# A two-helix minibinder on 8-oxo-dGTP diphosphatase

Let's begin with the surface our binder covers. On one side lie β-strands, where aromatic and aliphatic side chains mix with threonines, charged residues and accessible backbone groups. On the other lies a largely nonpolar stretch of the C-terminal helix, and a loop near the N-terminus borders the site. This surface belongs to 8-oxo-dGTP diphosphatase from the Bacteroidota/Chlorobiota group, and a 63-residue minibinder lays two helices across it.

Here is the target: MKDRSIIAVVVGLLWNEEKKILFCQRPDHKSYPLKWEFPGGKVKAGESSIEALRRELEEELGIISTNESFFYIETTSYSDGRTYRVEYFDVTDWQGALDNREFAQITWVDPTRFDKFDILEGNTTICAMLATLI

And here is the starting binder: MTEEEKKEKKRKIFEYFEKSRKSFEKTFAIYASQGDDAIEDIIILTIQFIQQLARLLLYFLLL

The predicted pose of the binder on its target:
């Protein structure tokens, strides 16, 4: 069994002009229901990280991102025994209006107030770091 | 910013350095165990690690 494979994931930190970040609540019918996370998903075979991010943002939020920059990378192990390599990108420009296609709700969050949310465990470090560094 | 707040931010930045280093070492070890098949992944990982360390260092120096 190849237990050393890494699942690549990309995540978008979408910033508005008020310096708030888009936070998204998982729907109640998925694993970790109603936990709060950043939009994104798995990188498919043959995709670059940016290609995957753009695809996920269009699928989930109906936007086409146009300015992405690498911010942070972290490896997270989950209870399923798999290892996830998560790339976080700052996203500051996009085409289209946000259209919540997948989440229970979405909201703009002051990064100093993430602690008011029931954060998905794999995102607790990035949330704490954003709160510290701003 | 008070001296107490500055000291706490410096402590947090050190925590993030440590978490970043541990994450890099774990991921690097997994890729290294895959040999030649993971060389590009190692290069990209290393570049990203350097980028995030530089960002954390800049935040530290600007306090």

None of these binders has been made or tested, so all structures and binding effects are predictions. In each round, a script makes one or more substitutions in the best design so far, which we'll call the template.

## Round 1: I30E

The predicted binding outcome for I30E, compared with the template, is a loss. Ile30, on the binder's first helix, rests against the target's Ile6 and Thr83. Glutamate keeps only the Ile6 contact, and elsewhere binder Gln48 loses its hydrogen bond to target Arg85. A charged carboxylate is probably a poor replacement for hydrocarbon beside Ile6.

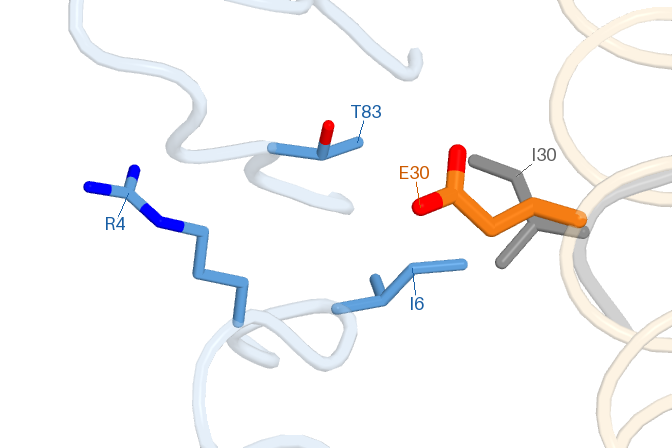
I30E is shown with the old side chain in gray, the new one in orange, and target residues Arg4, Ile6 and Thr83 in blue. Each close-up shows one of several predicted models, with close polar atoms joined by dashes; the text follows the consensus of the predictions, so the two can differ.

## Round 2: Y16E + Q48I

This variant is predicted to bind the target far less tightly than the template. Tyr16, on the first helix, lies against the target's Met129 and Thr132 and hydrogen-bonds to that helix. Gln48, on the second, touches target Phe70 and Ile73 and hydrogen-bonds to Arg85 and Glu87. With both replaced, the binder cannot be placed reliably. A charge against the nonpolar helix is a plausible cause, but we can't separate the two substitutions.

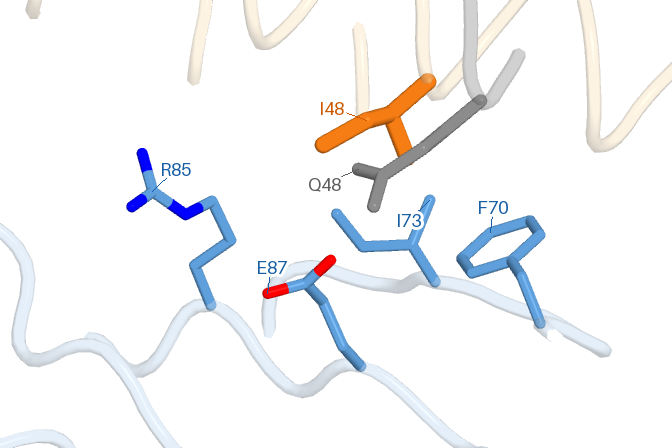
Q48I appears with target residues Phe70, Ile73, Arg85 and Glu87.

## Round 3: K12R + S23R + Y31F + Q34N

This combination is modelled as a much weaker binder than the template. All four positions lie on the first helix. In the template, Lys12 touches target Thr132, Ser23 hydrogen-bonds to the backbone of target Thr75, Tyr31 engages target Ile6 and Arg85, and Gln34 grazes target Arg4. The variant has no dependable binding geometry. Arginine may be too bulky for serine's place, and phenylalanine lacks tyrosine's hydrogen-bonding hydroxyl, though neither effect is isolated.

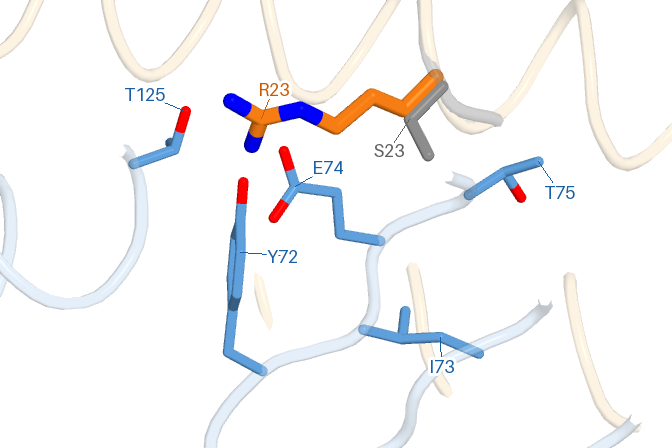
S23R is drawn with the variant laid onto the earlier design's pose, near target Tyr72, Ile73, Glu74, Thr75 and Thr125.

## Round 4: I44A

Against the template, the computed outcome for I44A is a wash. Ile44, on the second helix, only brushes the target's Arg85, and alanine makes no lasting contact. There seems to be little to lose by trimming this side chain, and the template stays as it is.

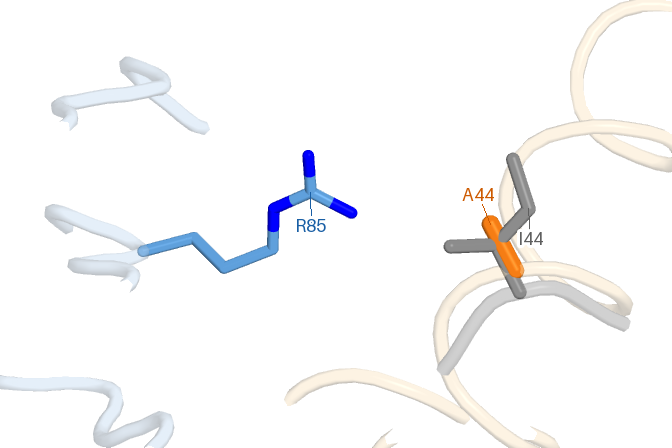
I44A is shown beside target Arg85.

## Round 5: Q34I

The Q34I variant is expected to bind about as tightly as the template. Gln34, late in the first helix, just reaches Arg4 in the target's loop, while isoleucine finds no steady partner. Such a marginal contact apparently contributes little. We keep glutamine.

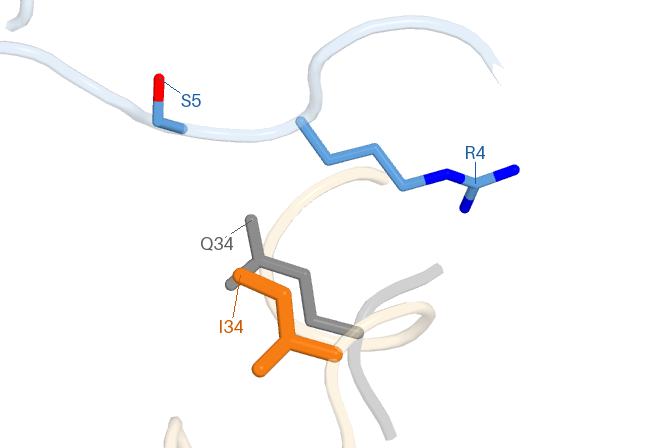
Q34I appears with target Arg4 and Ser5.

## Round 6: Y31R + R55V

Here the prediction is a far weaker binder than the template. Arg55, on the second helix, lies against target Phe71 and hydrogen-bonds to the backbone of Phe70 and Phe71, bonds that valine's side chain cannot make. Meanwhile, replacing binder Tyr31 with arginine would bring a positive charge near the target's Arg85. Either could be damaging, but the variant's placement is too uncertain to tell us.

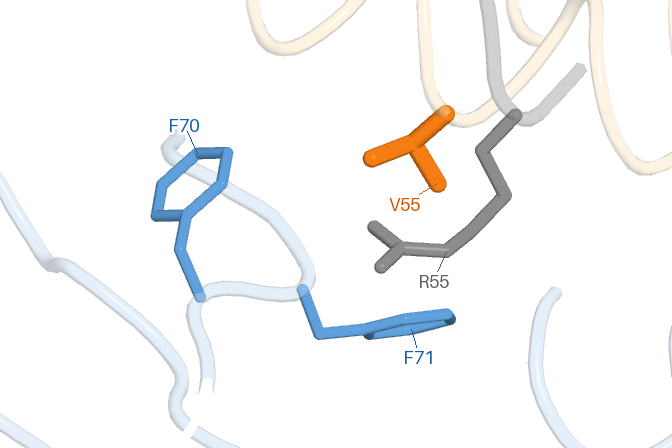
R55V is shown with target Phe70 and Phe71.

## Round 7: K12R + Y59F

The predicted result for this pair, relative to the template, is a draw. Arginine at binder position 12 touches target Thr132 as lysine does. On the second helix, Phe59 meets target Leu133 as tyrosine does, suggesting that the hydroxyl is dispensable there. Neither substitution is carried forward.

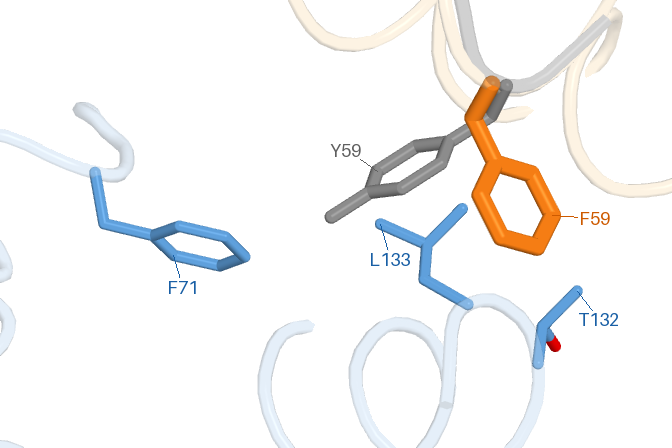
Y59F appears with target Phe71, Thr132 and Leu133.

## Round 8: K12G

The K12G variant is computed to bind less tightly than the template. Lysine's long side chain rests on target Thr132, which glycine hardly reaches. New contacts appear, from binder Tyr16, Ser23 and Lys26 to target Ala128, Glu74 and Thr75 respectively, but they don't compensate. Besides removing packing, glycine probably makes the first helix less stable.

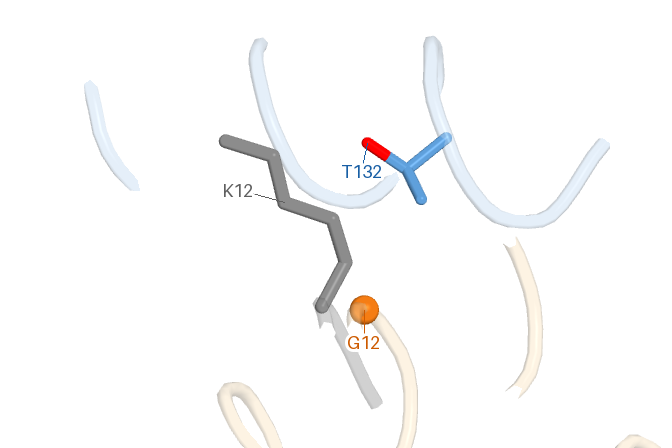
K12G is drawn next to target Thr132.

## Round 9: T27I

T27I gives a far weaker predicted binder than the template. Thr27, on the first helix, hydrogen-bonds to Thr75 on a target strand. Isoleucine shares threonine's branched shape but replaces the hydroxyl with a larger hydrocarbon group, and the binder no longer settles convincingly on the target. We can infer that this spot favors a small polar partner.

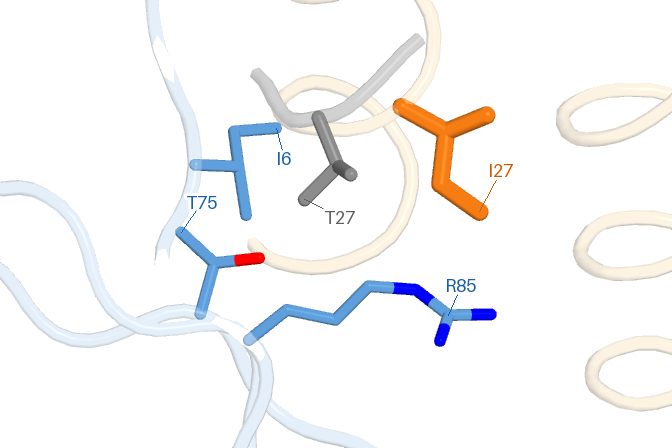
T27I is shown with the variant superimposed on the earlier design's pose, alongside target Ile6, Thr75 and Arg85.

## Round 10: Q48L

With the template as our comparison, the predicted outcome for Q48L is a gain. Leucine gives up glutamine's hydrogen bonds to target Arg85 and Glu87, stays against Phe70 and Ile73, and now packs against Glu87. Elsewhere, binder Asp41 forms a salt bridge with target Arg85, and binder Thr27 reaches target Ile6.

Why might losing hydrogen bonds help? Leucine probably suits the nonpolar patch better, while Arg85 finds a charged partner. The isoleucine in round 2 is also nonpolar, but it has a different shape and comes paired with Y16E. Q48L enters the template.

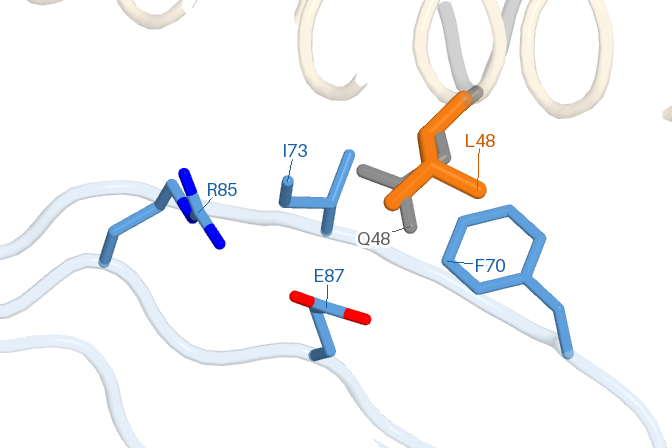
Q48L appears among target Phe70, Ile73, Arg85 and Glu87.

## Round 11: I30K + R55K

This variant is predicted to hold the target less tightly than the new template. Binder Lys30 keeps the contact with target Ile6, adds Thr83 and hydrogen-bonds to the backbone of Gly81. Binder Lys55 still touches target Phe71 but loses arginine's backbone hydrogen bonds. The contacts just gained by binder Thr27 and Asp41 also disappear. Lysine's single amino group may be a poor stand-in for arginine's broad guanidinium, although either substitution could be responsible.

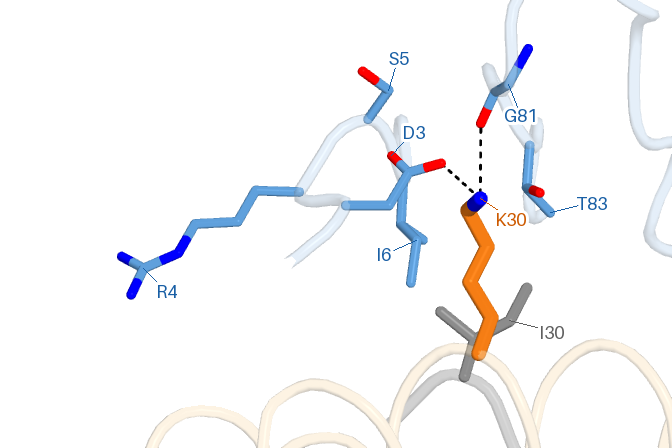
I30K is shown with target residues including Arg4, Ile6, Gly81 and Thr83.

## Round 12: Y31K

The Y31K variant is modelled as a much weaker binder than the template. Tyr31 sets its ring against target Ile6 and hydrogen-bonds to Arg85. With lysine, no trustworthy arrangement of the complex emerges. Because this substitution stands alone, it points directly at position 31, where losing the ring and putting a positive charge near Arg85 are both likely costs.

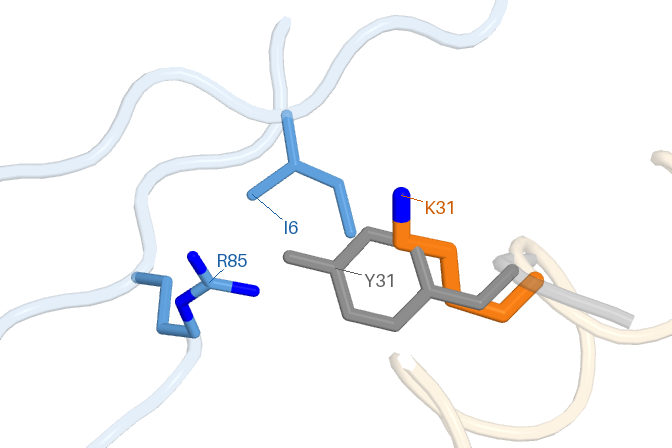
Y31K is drawn with target Ile6 and Arg85.

## Round 13: F24Y + K26F

The computed outcome for this pair is an improvement on the template. Both positions are on the first helix, and residue 24 has no steady contact with the target before or after. Lys26 hydrogen-bonds to target Ser77, whereas Phe26 lies across Thr75 and Thr83. Binder Lys9 also loses a hydrogen bond to the backbone of target Thr132.

Threonines carry methyl groups, so they can offer a ring a useful packing surface. That is a plausible explanation, though an indirect contribution from Tyr24 remains possible. Both substitutions go forward.

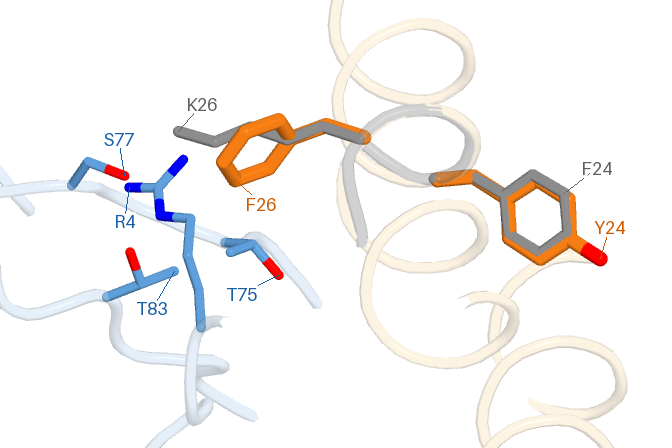
K26F and F24Y appear with target Arg4, Thr75, Ser77 and Thr83.

## Round 14: S33V

The S33V variant is expected to bind far less tightly than the template. Neither serine nor valine at this first-helix position makes a lasting contact with the target, yet the binder shifts its position. Direct contacts don't explain the loss. Perhaps branched valine disturbs the backbone near the turn between the helices.

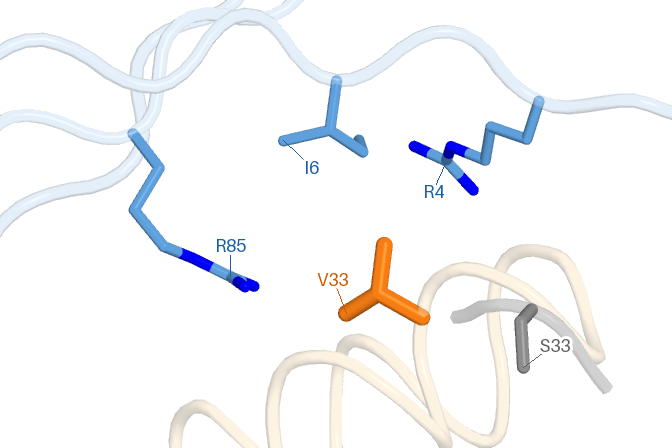
S33V is shown with the old binder laid onto the new pose, near target Arg4, Ile6 and Arg85.

## Round 15: Y16F + A29S + L45V + F49Y

This variant is a stronger predicted binder than the template. Binder Phe16 gives up tyrosine's hydrogen bonds and its contact with target Leu133, and nestles against Thr125, Ala128, Met129 and Thr132. Binder residue 29 remains out of steady contact.

On the second helix, Leu45 only skims target Ile73 and Arg85, whereas Val45 packs against Arg85. Phe49 has no steady partner, but Tyr49 meets target Ile73 and hydrogen-bonds to the backbone of Thr75. Binder Lys9 also gains packing against target Thr132. So one hydroxyl leaves a largely nonpolar site while another arrives beside accessible backbone. We can't credit any single substitution, and all four join the template.

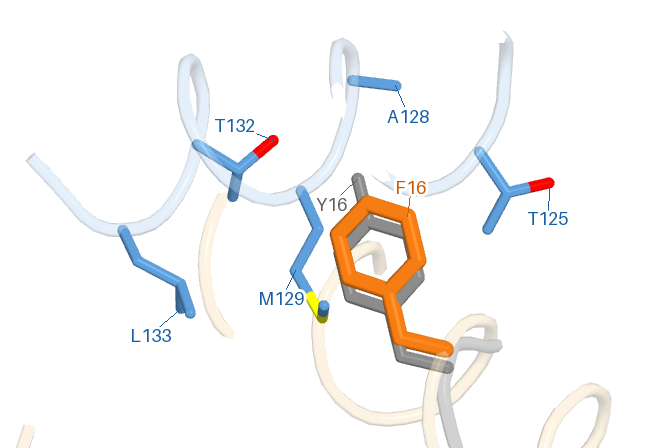
Y16F appears with target Thr125, Ala128, Met129, Thr132 and Leu133.

## Round 16: Y49W

Set against the template, the predicted outcome for Y49W is a wash. Tryptophan keeps the contact with target Ile73, loses the hydrogen bond to Thr75 and adds packing against Glu74. Its larger ring may make up for the missing bond. Tyrosine stays.

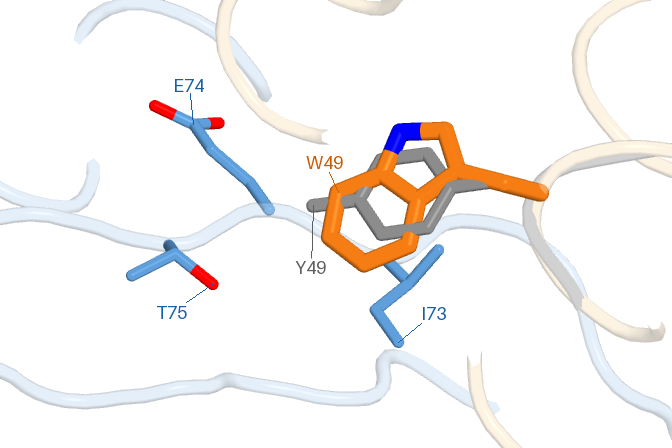
Y49W is drawn with target Ile73, Glu74 and Thr75.

## Round 17: K12N + I30V + Y49L + Y59Q

This variant is computed to bind much less tightly than the template. Binder Asn12 still touches target Thr132 and adds a hydrogen bond, and binder Val30 still meets target Ile6. The visible losses are on the second helix: Leu49 has no steady contact, Gln59 scarcely reaches target Leu133, and Asp41 loses its salt bridge to target Arg85. Removing the two aromatic rings is a likely cause, though it isn't tested separately.

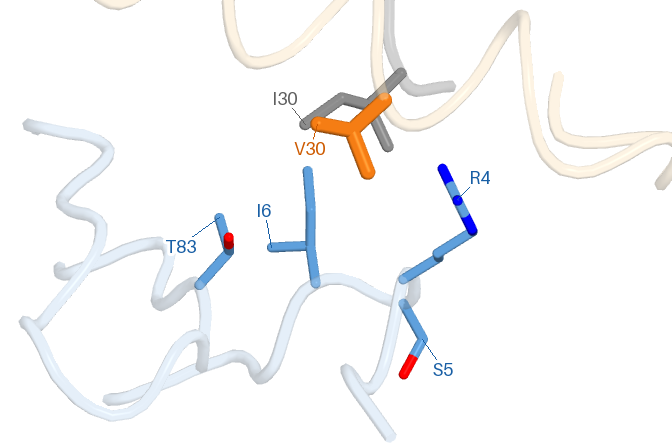
I30V is shown with target Arg4, Ser5, Ile6 and Thr83.

## Round 18: I13D + F16Q + Y31A + Y49Q

The prediction here is a far weaker binder than the template. Binder Ile13 and Phe16 normally cover the target's helix, with Ile13 against Leu133, while Tyr31 and Tyr49 engage its loop and strands. The replacements are charged, polar or very small, and the variant has no reliable placement. Stripping nonpolar surface from so much of the interface probably leaves too little to hold it.

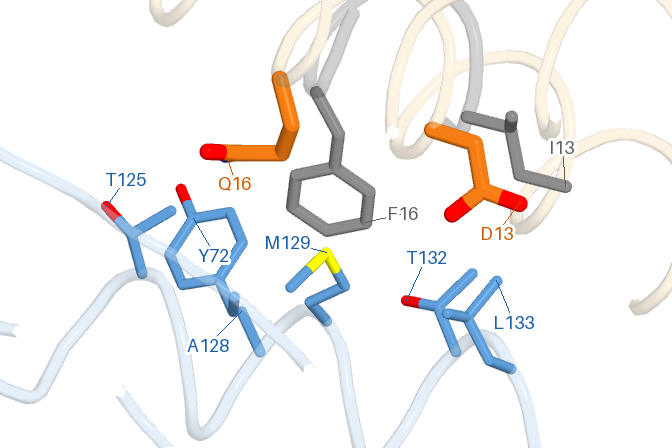
F16Q and I13D are drawn with the variant laid onto the earlier design's pose, near target Tyr72, Thr125, Ala128, Met129, Thr132 and Leu133.

## Round 19: D36E + I44T + L58K + L61K

Relative to the template, the modelled outcome for this set is a large loss. None of these second-helix positions steadily touches the target before or after, yet the interface rearranges. Binder Gln52, Leu56 and Tyr59 gain contacts with target Phe70, Met129 and Phe71 respectively, while binder Lys9 and Ile13 lose their packing on the target's helix and Asp41 loses its salt bridge. The effect looks indirect. Turning leucines into lysines may alter how the binder's own helices fit together.

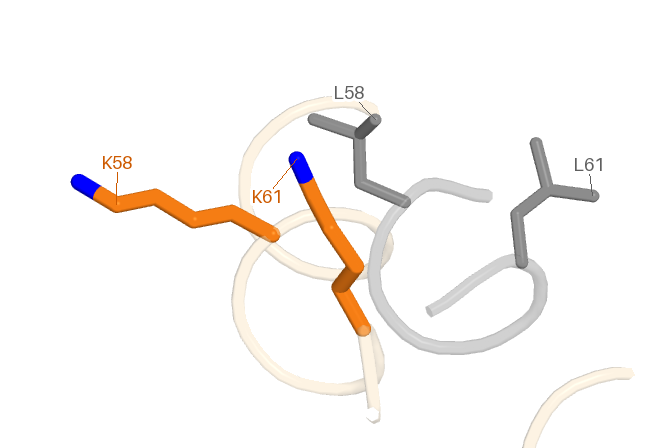
L61K and L58K are shown with the old binder laid onto the new pose, with no target residue close enough to draw.

## The final design

The best design overall comes from round 15 and carries Y16F + F24Y + K26F + A29S + L45V + Q48L + F49Y. It is predicted to bind far better than the starting design, and its interface is modelled with confidence.

Here is its sequence: MTEEEKKEKKRKIFEFFEKSRKSYEFTFSIYASQGDDAIEDIIIVTILYIQQLARLLLYFLLL

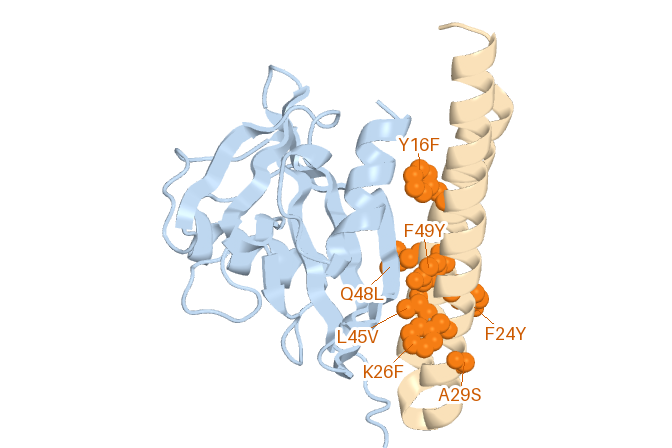
The whole final complex shows the target in pale blue and the binder in pale orange, with side chains that differ from the start as orange spheres.

## What this target wants from a binder

The predictions favor nonpolar packing across the site. Against the target's helix, that means binder Ile13 and aromatic rings at 16 and 59. Against the strands, it means leucine at 48, the one substitution that improves predicted binding in isolation, together with phenylalanine at 26 and tyrosine or tryptophan at 49. Beside target Ile6, they favor isoleucine at 30 and tyrosine at 31, which also hydrogen-bonds to target Arg85.

They also favor well-placed polar groups. Small hydroxyl side chains at binder positions 23 and 27 pair with target Thr75, binder Gln52 and Arg55 bond to strand backbone, and binder Asp41 complements target Arg85. Of these, only Thr27 is tested alone.

As for what to avoid, the single substitutions warn against glycine at 12, isoleucine at 27, glutamate at 30, lysine at 31 and valine at 33. The combined ones suggest keeping the interface's aromatic rings, and taking care with residues such as binder Leu58 and Leu61, because predicted binding can fall sharply even when the substituted side chains make no steady contact with the target.